Mutational analysis of a nanobody designed against a DUF2442 domain-containing protein

The target was a bacterial DUF2442 domain-containing protein: MLISVKDVKPLKNYELLLSFDNCEMRIFDMKPYLNKGIYKELKDVTLFESVKVSFDSIEWKNHIDIDPEFLYFKSKPYLI

The starting nanobody, numbered sequentially rather than by an antibody scheme, was: QVQLVESGGGLVQAGGSLRLSCAASGFTSNDYVLYWYRQAPGKEREWVAAIDPDTGNTEYADSVKGRFTISRDNAKNTVYLQMNSLKPEDTAVYYCYVYDLRRYWGQGTQVTVSA

Here is the predicted structure of the unmutated complex.
Amino acid sequence: MLISVKDVKPLKNYELLLSFDNCEMRIFDMKPYLNKGIYKELKDVTLFESVKVSFDSIEWKNHIDIDPEFLYFKSKPYLI
Amino acid sequence: QVQLVESGGGLVQAGGSLRLSCAASGFTSNDYVLYWYRQAPGKEREWVAAIDPDTGNTEYADSVKGRFTISRDNAKNTVYLQMNSLKPEDTAVYYCYVYDLRRYWGQGTQVTVSA
Repeated sequence: MLISVKDVKPLKNYELLLSFDNCEMRIFDMKPYLNKGIYKELKDVTLFESVKVSFDSIEWKNHIDIDPEFLYFKSKPYLI
Repeated sequence: QVQLVESGGGLVQAGGSLRLSCAASGFTSNDYVLYWYRQAPGKEREWVAAIDPDTGNTEYADSVKGRFTISRDNAKNTVYLQMNSLKPEDTAVYYCYVYDLRRYWGQGTQVTVSA
């Protein structure tokens, strides 16, 4: 699946509101990954909140990124 | 040390079936999503199917829905792609792909479907 992130908003409790180029909005929960490798740095809320769209996905200020298909497949639909 | 190894490719007549395997090793957890992609000569690599081992959720490209089934053997860290009702347009090199902090691609396995 070729998919791109169009917009990202950091939410409370290490969640991300994502908008994808297929017109879906989804909630991604970062908490399960906060103990994995470089993602441990994202426990810092200021760093977590620095997230922005970069190329076809997202990136934090320290250049951590995530695959957009991973974000899509692990996220849940956002309704309303 | 992360390794993805595809197998099960070969030559098959149209209407036939093949089962591809992707053995994944060297990952520290089982929470990764595994994808199948394929690339035909002169075409861009295209997504085929994906499975999330945590939820069992699967997704398929429209071109393969109803013909291909992705599944996982939880005991072996192996993901399968059962390909039924094969068509000549399914001819491609098939790759498994995992994202776990980095992008990992297998070396690919050739599937050739003859008329």

Every structure and binding outcome described here was predicted by computation, not measured.

The first trial introduced D54->S/L101->I into the binder. D54 in CDR2 only grazed target K74, while L101 in CDR3 packed against target K36 and Y39. The pair was predicted to be tolerated, with no clear change in binding, and the parent sequence was retained. Each new residue made the same contacts as its predecessor, which probably explains the neutral result.

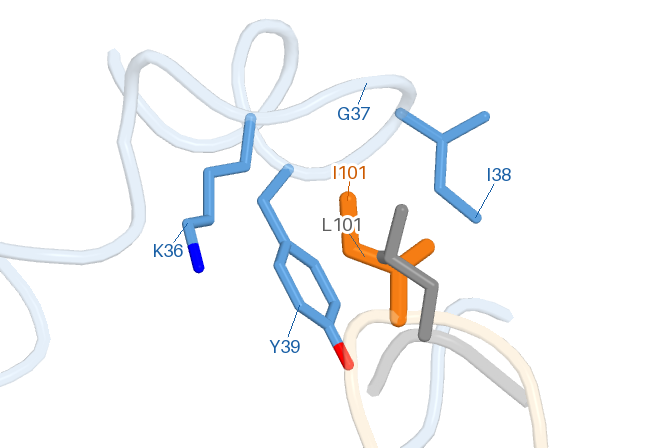
Binder L101->I beside target K36 and Y39, with the old side chain gray, the new one orange and target residues blue. Throughout, dashed lines are the polar contacts of just the one model drawn; a bond that most other predictions lack is treated as absent in the text.

Trial 2 tested Y32->A/E59->V. Y32 in CDR1 had no consistent contact with the target, and E59 in CDR2 lay against target F73. Predicted affinity rose, and this variant became the parent sequence. V59 still packed on F73, and a hydrophobic side chain may suit that ring better than a carboxylate. CDR1 also rearranged its contacts: binder A32 and N30 formed backbone hydrogen bonds to target K74, replacing one from D31. Binder Y35 gained a hydrogen bond to target E69, while Y99 lost one to target Y39. The gain could not be assigned to either mutation.

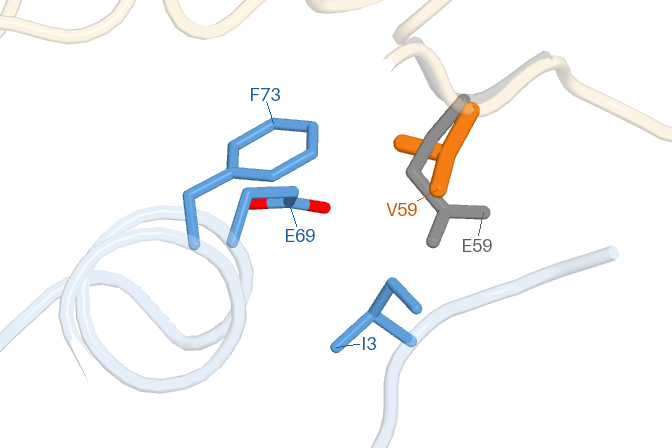
E59->V near target I3, E69 and F73, with the old binder laid onto the new pose.

Trial 3 made the single mutation Y99->F in CDR3. The tyrosine packed against target I66, D67 and F70 and hydrogen-bonded to the D67 backbone. The change was predicted to strengthen binding greatly and was carried forward. F99 kept all three packing partners without the hydrogen bond, and new packing appeared between binder A50 and target E69 and between binder Y97 and target D67. The surface formed by I66 and F70 probably favored a nonpolar ring, which avoids the cost of removing water from a hydroxyl.

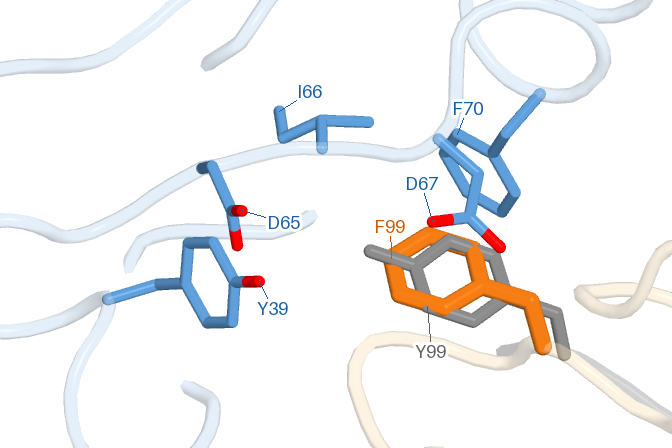
Y99->F among target Y39, D65, I66, D67 and F70.

In trial 4, the mutations were Y35->H/A50->T. Y35 in CDR1 packed on target E69 and hydrogen-bonded to it, and A50 in CDR2 touched target E69 and F73. Computed binding went down sharply, so neither was kept. H35 retained only the packing, T50 contacted only F73, and binder N30 and A32 lost their backbone bonds to target K74, although D31 regained one. The branched threonine may have fitted poorly in the space left for alanine, but its effect was not separated from that of the histidine.

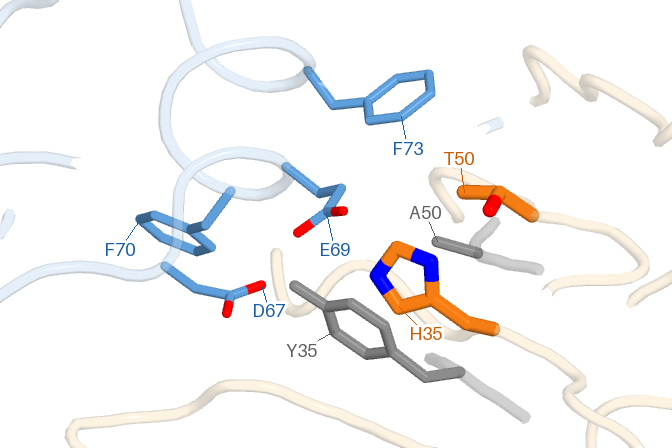
Y35->H/A50->T near target D67, E69, F70 and F73.

Trial 5 examined L101->K. In the parent sequence, this leucine now rested against target Y33, K36, Y39 and F70. The mutation was predicted to be highly damaging and was discarded. No reliable binding arrangement emerged, so the lysine's contacts could not be described. A positive charge would plausibly be unwelcome among three aromatic rings and next to another lysine.

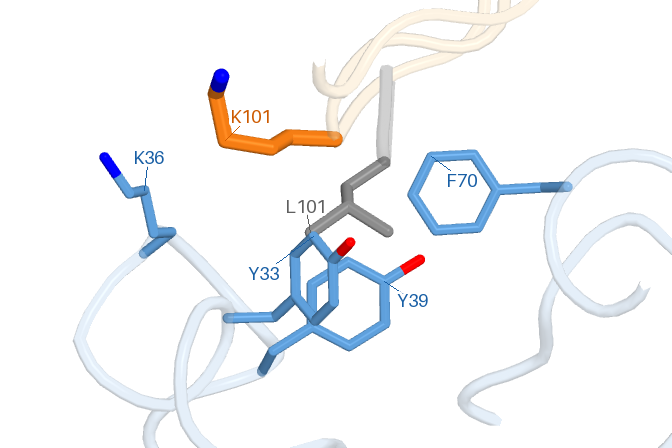
L101->K with target Y33, K36, Y39 and F70.

Trial 6 combined D52->I/Y97->F. D52 in CDR2 packed on target F73 and formed a salt bridge with K74, while Y97 in CDR3 packed on and hydrogen-bonded to target D67. Predicted affinity fell steeply, leaving the parent sequence in place. The complex could not be modelled with confidence. Both mutations removed polar groups that had paired with charged target residues, and either loss could have been responsible.

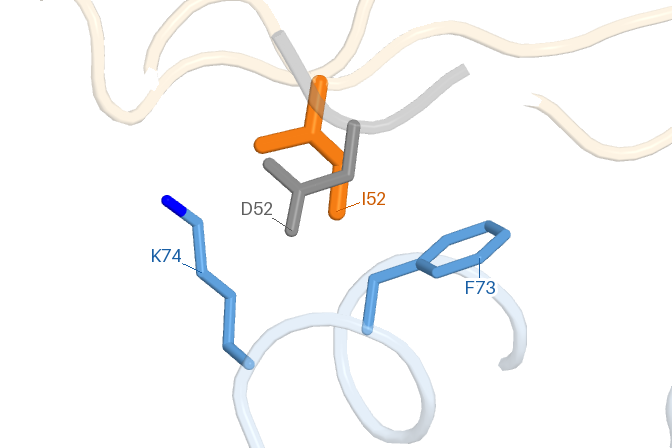
D52->I with target F73 and K74.

D31->F/D52->H followed in trial 7. D31 in CDR1 formed a salt bridge with target K36, and D52 formed one with target K74 while lying against F73. This variant was predicted to bind far more weakly and was not adopted. Its placement on the target was also uncertain. Removing both carboxylates presumably left the two lysines without charge partners, a loss for which aromatic side chains did not appear to compensate.

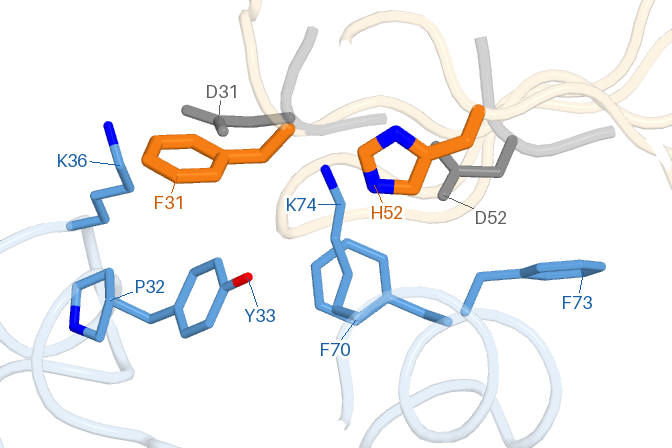
D31->F/D52->H with target Y33, K36, F70 and K74 among the surrounding residues.

Trial 8 introduced I51->L/R102->N. I51 in CDR2 made only marginal contact with target F73, and R102 in CDR3 had no stable partner on the target. The pair was predicted to be advantageous, and both mutations entered the parent sequence. L51 remained marginal and N102 made no consistent contact, so the contacts did not explain the improvement.

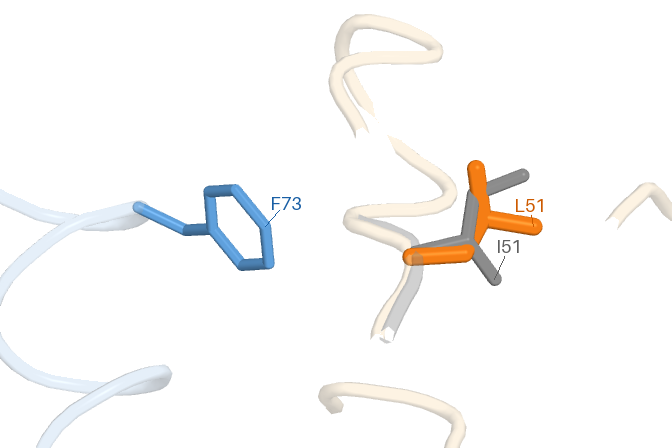
I51->L near target F73.

Trial 9 tested L101->W, replacing the leucine that packed against target Y33, K36, Y39 and F70. Computed binding dropped substantially, and leucine was retained. The tryptophan kept those partners and also reached target F28, M30 and I66. The bulky indole may have crowded the site or pushed in at the cost of strain. Touching more of the target was evidently not the same as fitting it well.

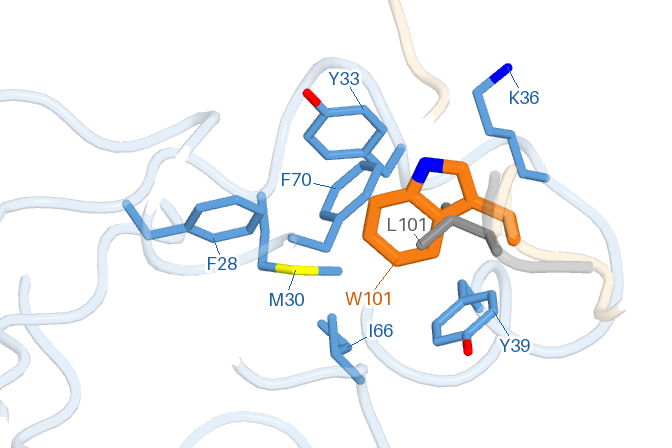
L101->W among target F28, M30, Y33, K36, Y39, I66 and F70.

Trial 10 paired Y35->I/L101->I. Y35 packed against and hydrogen-bonded to target E69, while L101 occupied its site between target Y33, K36, Y39 and F70. The combination was predicted to weaken binding markedly and was dropped. I35 only packed on E69, and I101 touched K36 and Y39 but missed Y33 and F70. Binder framework residue W47 left target M1 and L2 and hydrogen-bonded to E69. I101 had been tolerated in trial 1, when leucine also touched only K36 and Y39. It may have become costly once leucine reached further, although Y35->I could equally have caused the decline.

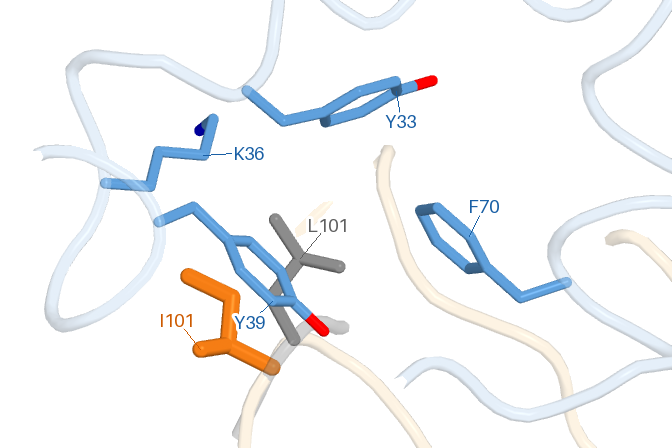
L101->I beside target Y33, K36, Y39 and F70.

In trial 11, the binder received F99->Y/L101->G. F99 packed on target I66, D67 and F70, and L101 on target Y33, K36, Y39 and F70. A large fall in predicted affinity left the parent sequence unchanged. Y99 kept the packing and added a hydrogen bond to Y39, but G101 scarcely brushed Y39 and lost the other contacts. Emptying the leucine site and restoring the hydroxyl probably both contributed.

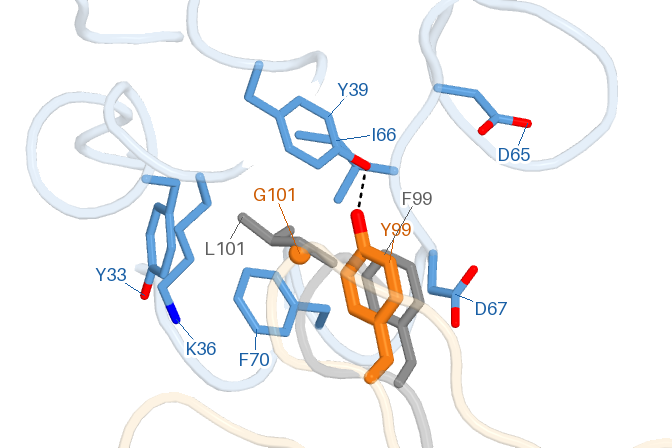
F99->Y/L101->G near target Y33, K36, Y39, I66, D67 and F70.

Trial 12 examined D31->Y/A50->M. D31 packed on target Y33 alongside its salt bridge to K36, and A50 lay against target E69 and F73. These mutations were predicted to be strongly damaging and were not kept. Y31 packed on Y33, K36 and F70 and made a backbone hydrogen bond to target K74, but the salt bridge was gone. M50 reached no new partners, and binder A32, V59 and D62 lost contacts with target K74, I3 and M1, respectively. The missing charge, crowding at position 50, or both could account for the result.

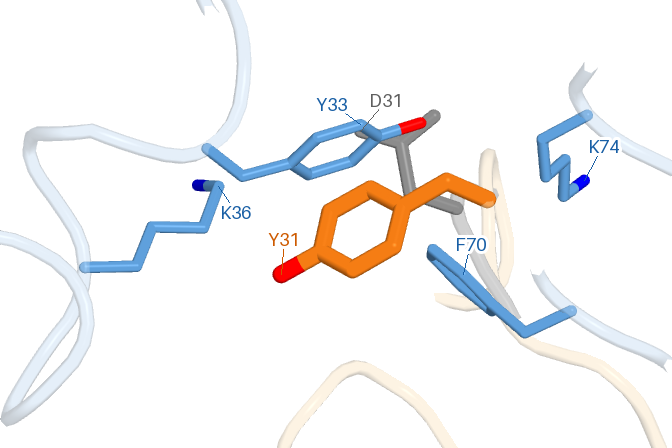
D31->Y with target Y33, K36, F70 and K74.

Trial 13 tested D52->S/F99->Y. D52 contacted target F73 and paired with the charge of K74, while F99 rested on target I66, D67 and F70. The variant was predicted to bind much more weakly, and the parent sequence stood. S52 kept the F73 contact but exchanged the salt bridge for a hydrogen bond. Y99 hydrogen-bonded to target Y39 and the D67 backbone, while binder L101 lost its packing on target K36. The new hydrogen bonds apparently did not repay the loss of a charge pair and the burial of a hydroxyl.

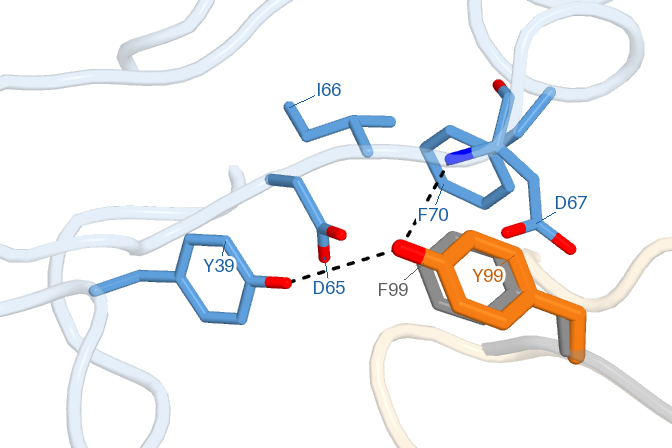
F99->Y among target Y39, D65, I66, D67 and F70.

Trial 14 made D52->S alone, again replacing the aspartate that packed on target F73 and formed a salt bridge with K74. Computed binding went down, and the aspartate was retained. Serine still touched F73 and hydrogen-bonded to K74, suggesting that the negative charge itself mattered. The decline was smaller than in trial 13, which implicated F99->Y in the additional loss there.

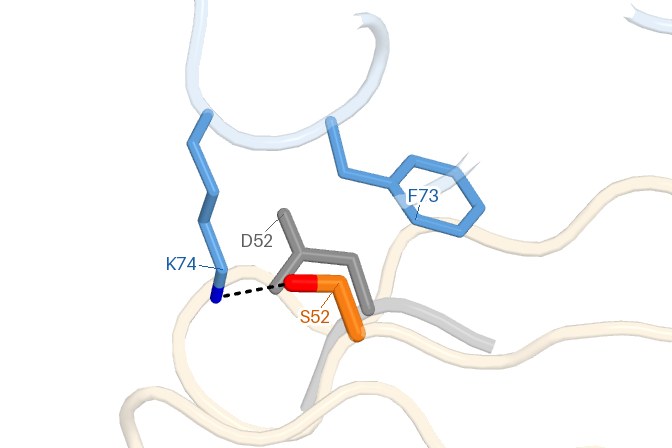
D52->S beside target F73 and K74.

Trial 15 introduced L51->I/R103->W. L51 only grazed target F73, whereas R103 in CDR3 formed salt bridges with target D65 and D67. The pair was predicted to weaken binding severely and was set aside. I51 was just as peripheral as the leucine, and W103 made little contact with either aspartate. Loss of the positive charge facing this acidic patch was the likelier cause, although the reversion at position 51 may have added to it.

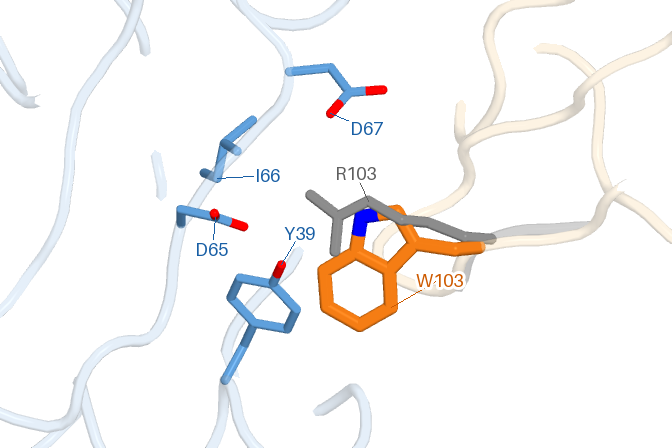
R103->W near target Y39, D65, I66 and D67.

Trial 16 combined N30->R/Y35->N in CDR1. By this point N30 had only slight contact with target K74, while Y35 still packed on and hydrogen-bonded to target E69. The variant was predicted to bind more tightly and became the parent sequence. R30 made a backbone hydrogen bond to K74. N35 hardly touched E69, but binder W47 now packed against that glutamate and left target L2. The smaller residue may have made room for W47, though neither mutation was tested alone. The Y35 hydrogen bond was thus dispensable here, so its loss alone need not explain trials 4 and 10.

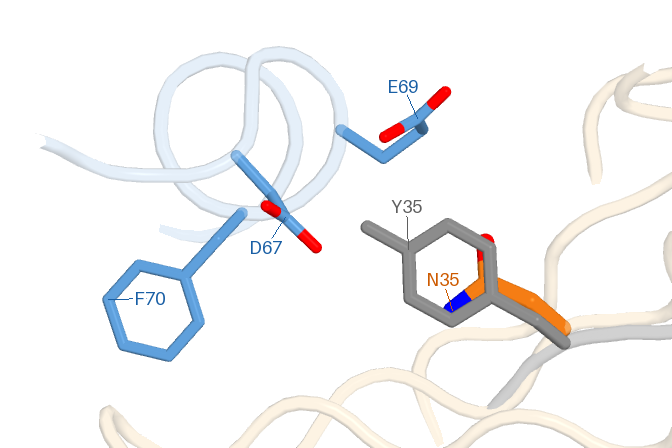
Y35->N near target D67, E69 and F70.

The best design overall came from trial 16 and carried N30->R/Y32->A/Y35->N/I51->L/E59->V/Y99->F/R102->N. It had a confidently modelled interface and was predicted to bind far more tightly than the starting nanobody.

Its sequence was: QVQLVESGGGLVQAGGSLRLSCAASGFTSRDAVLNWYRQAPGKEREWVAALDPDTGNTVYADSVKGRFTISRDNAKNTVYLQMNSLKPEDTAVYYCYVFDLNRYWGQGTQVTVSA

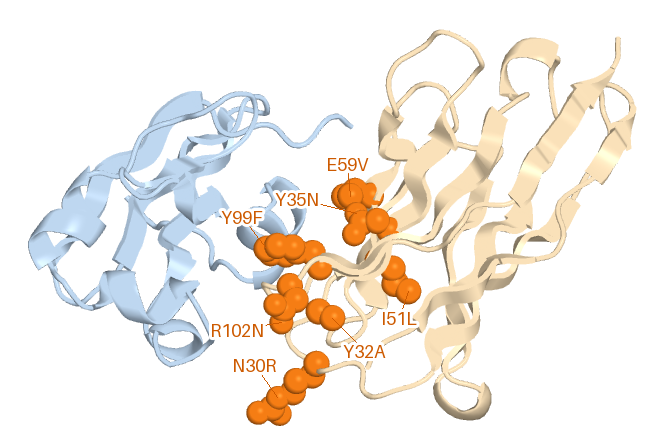
The final complex, with the target pale blue, the binder pale orange and side chains that differ from the start shown as orange spheres.

Taken together, the predictions favored a closely fitted hydrophobic center with complementary charges around it. The clearest preferences were for binder F99 against target I66 and F70, and binder L101 among target Y33, K36, Y39 and F70. Binder V33, A50 and V59 supplied small nonpolar side chains against target F73, and CDR1 made backbone hydrogen bonds to target K74. The favored designs kept binder D52 opposite target K74, D31 opposite K36, R103 opposite D65 and D67, and the Y97 hydrogen bond to D67. Of these polar positions, only 52 was tested in isolation.

The predictions disfavored a hydroxyl on the ring at binder position 99, lysine or tryptophan at 101, and loss of the charge at 52. Evidence from paired mutations also argued against glycine at 101, larger residues at 50, and aromatic replacements for D31 or R103. On this target, shape and charge complementarity were predicted to matter more than additional contacts or hydrogen bonds.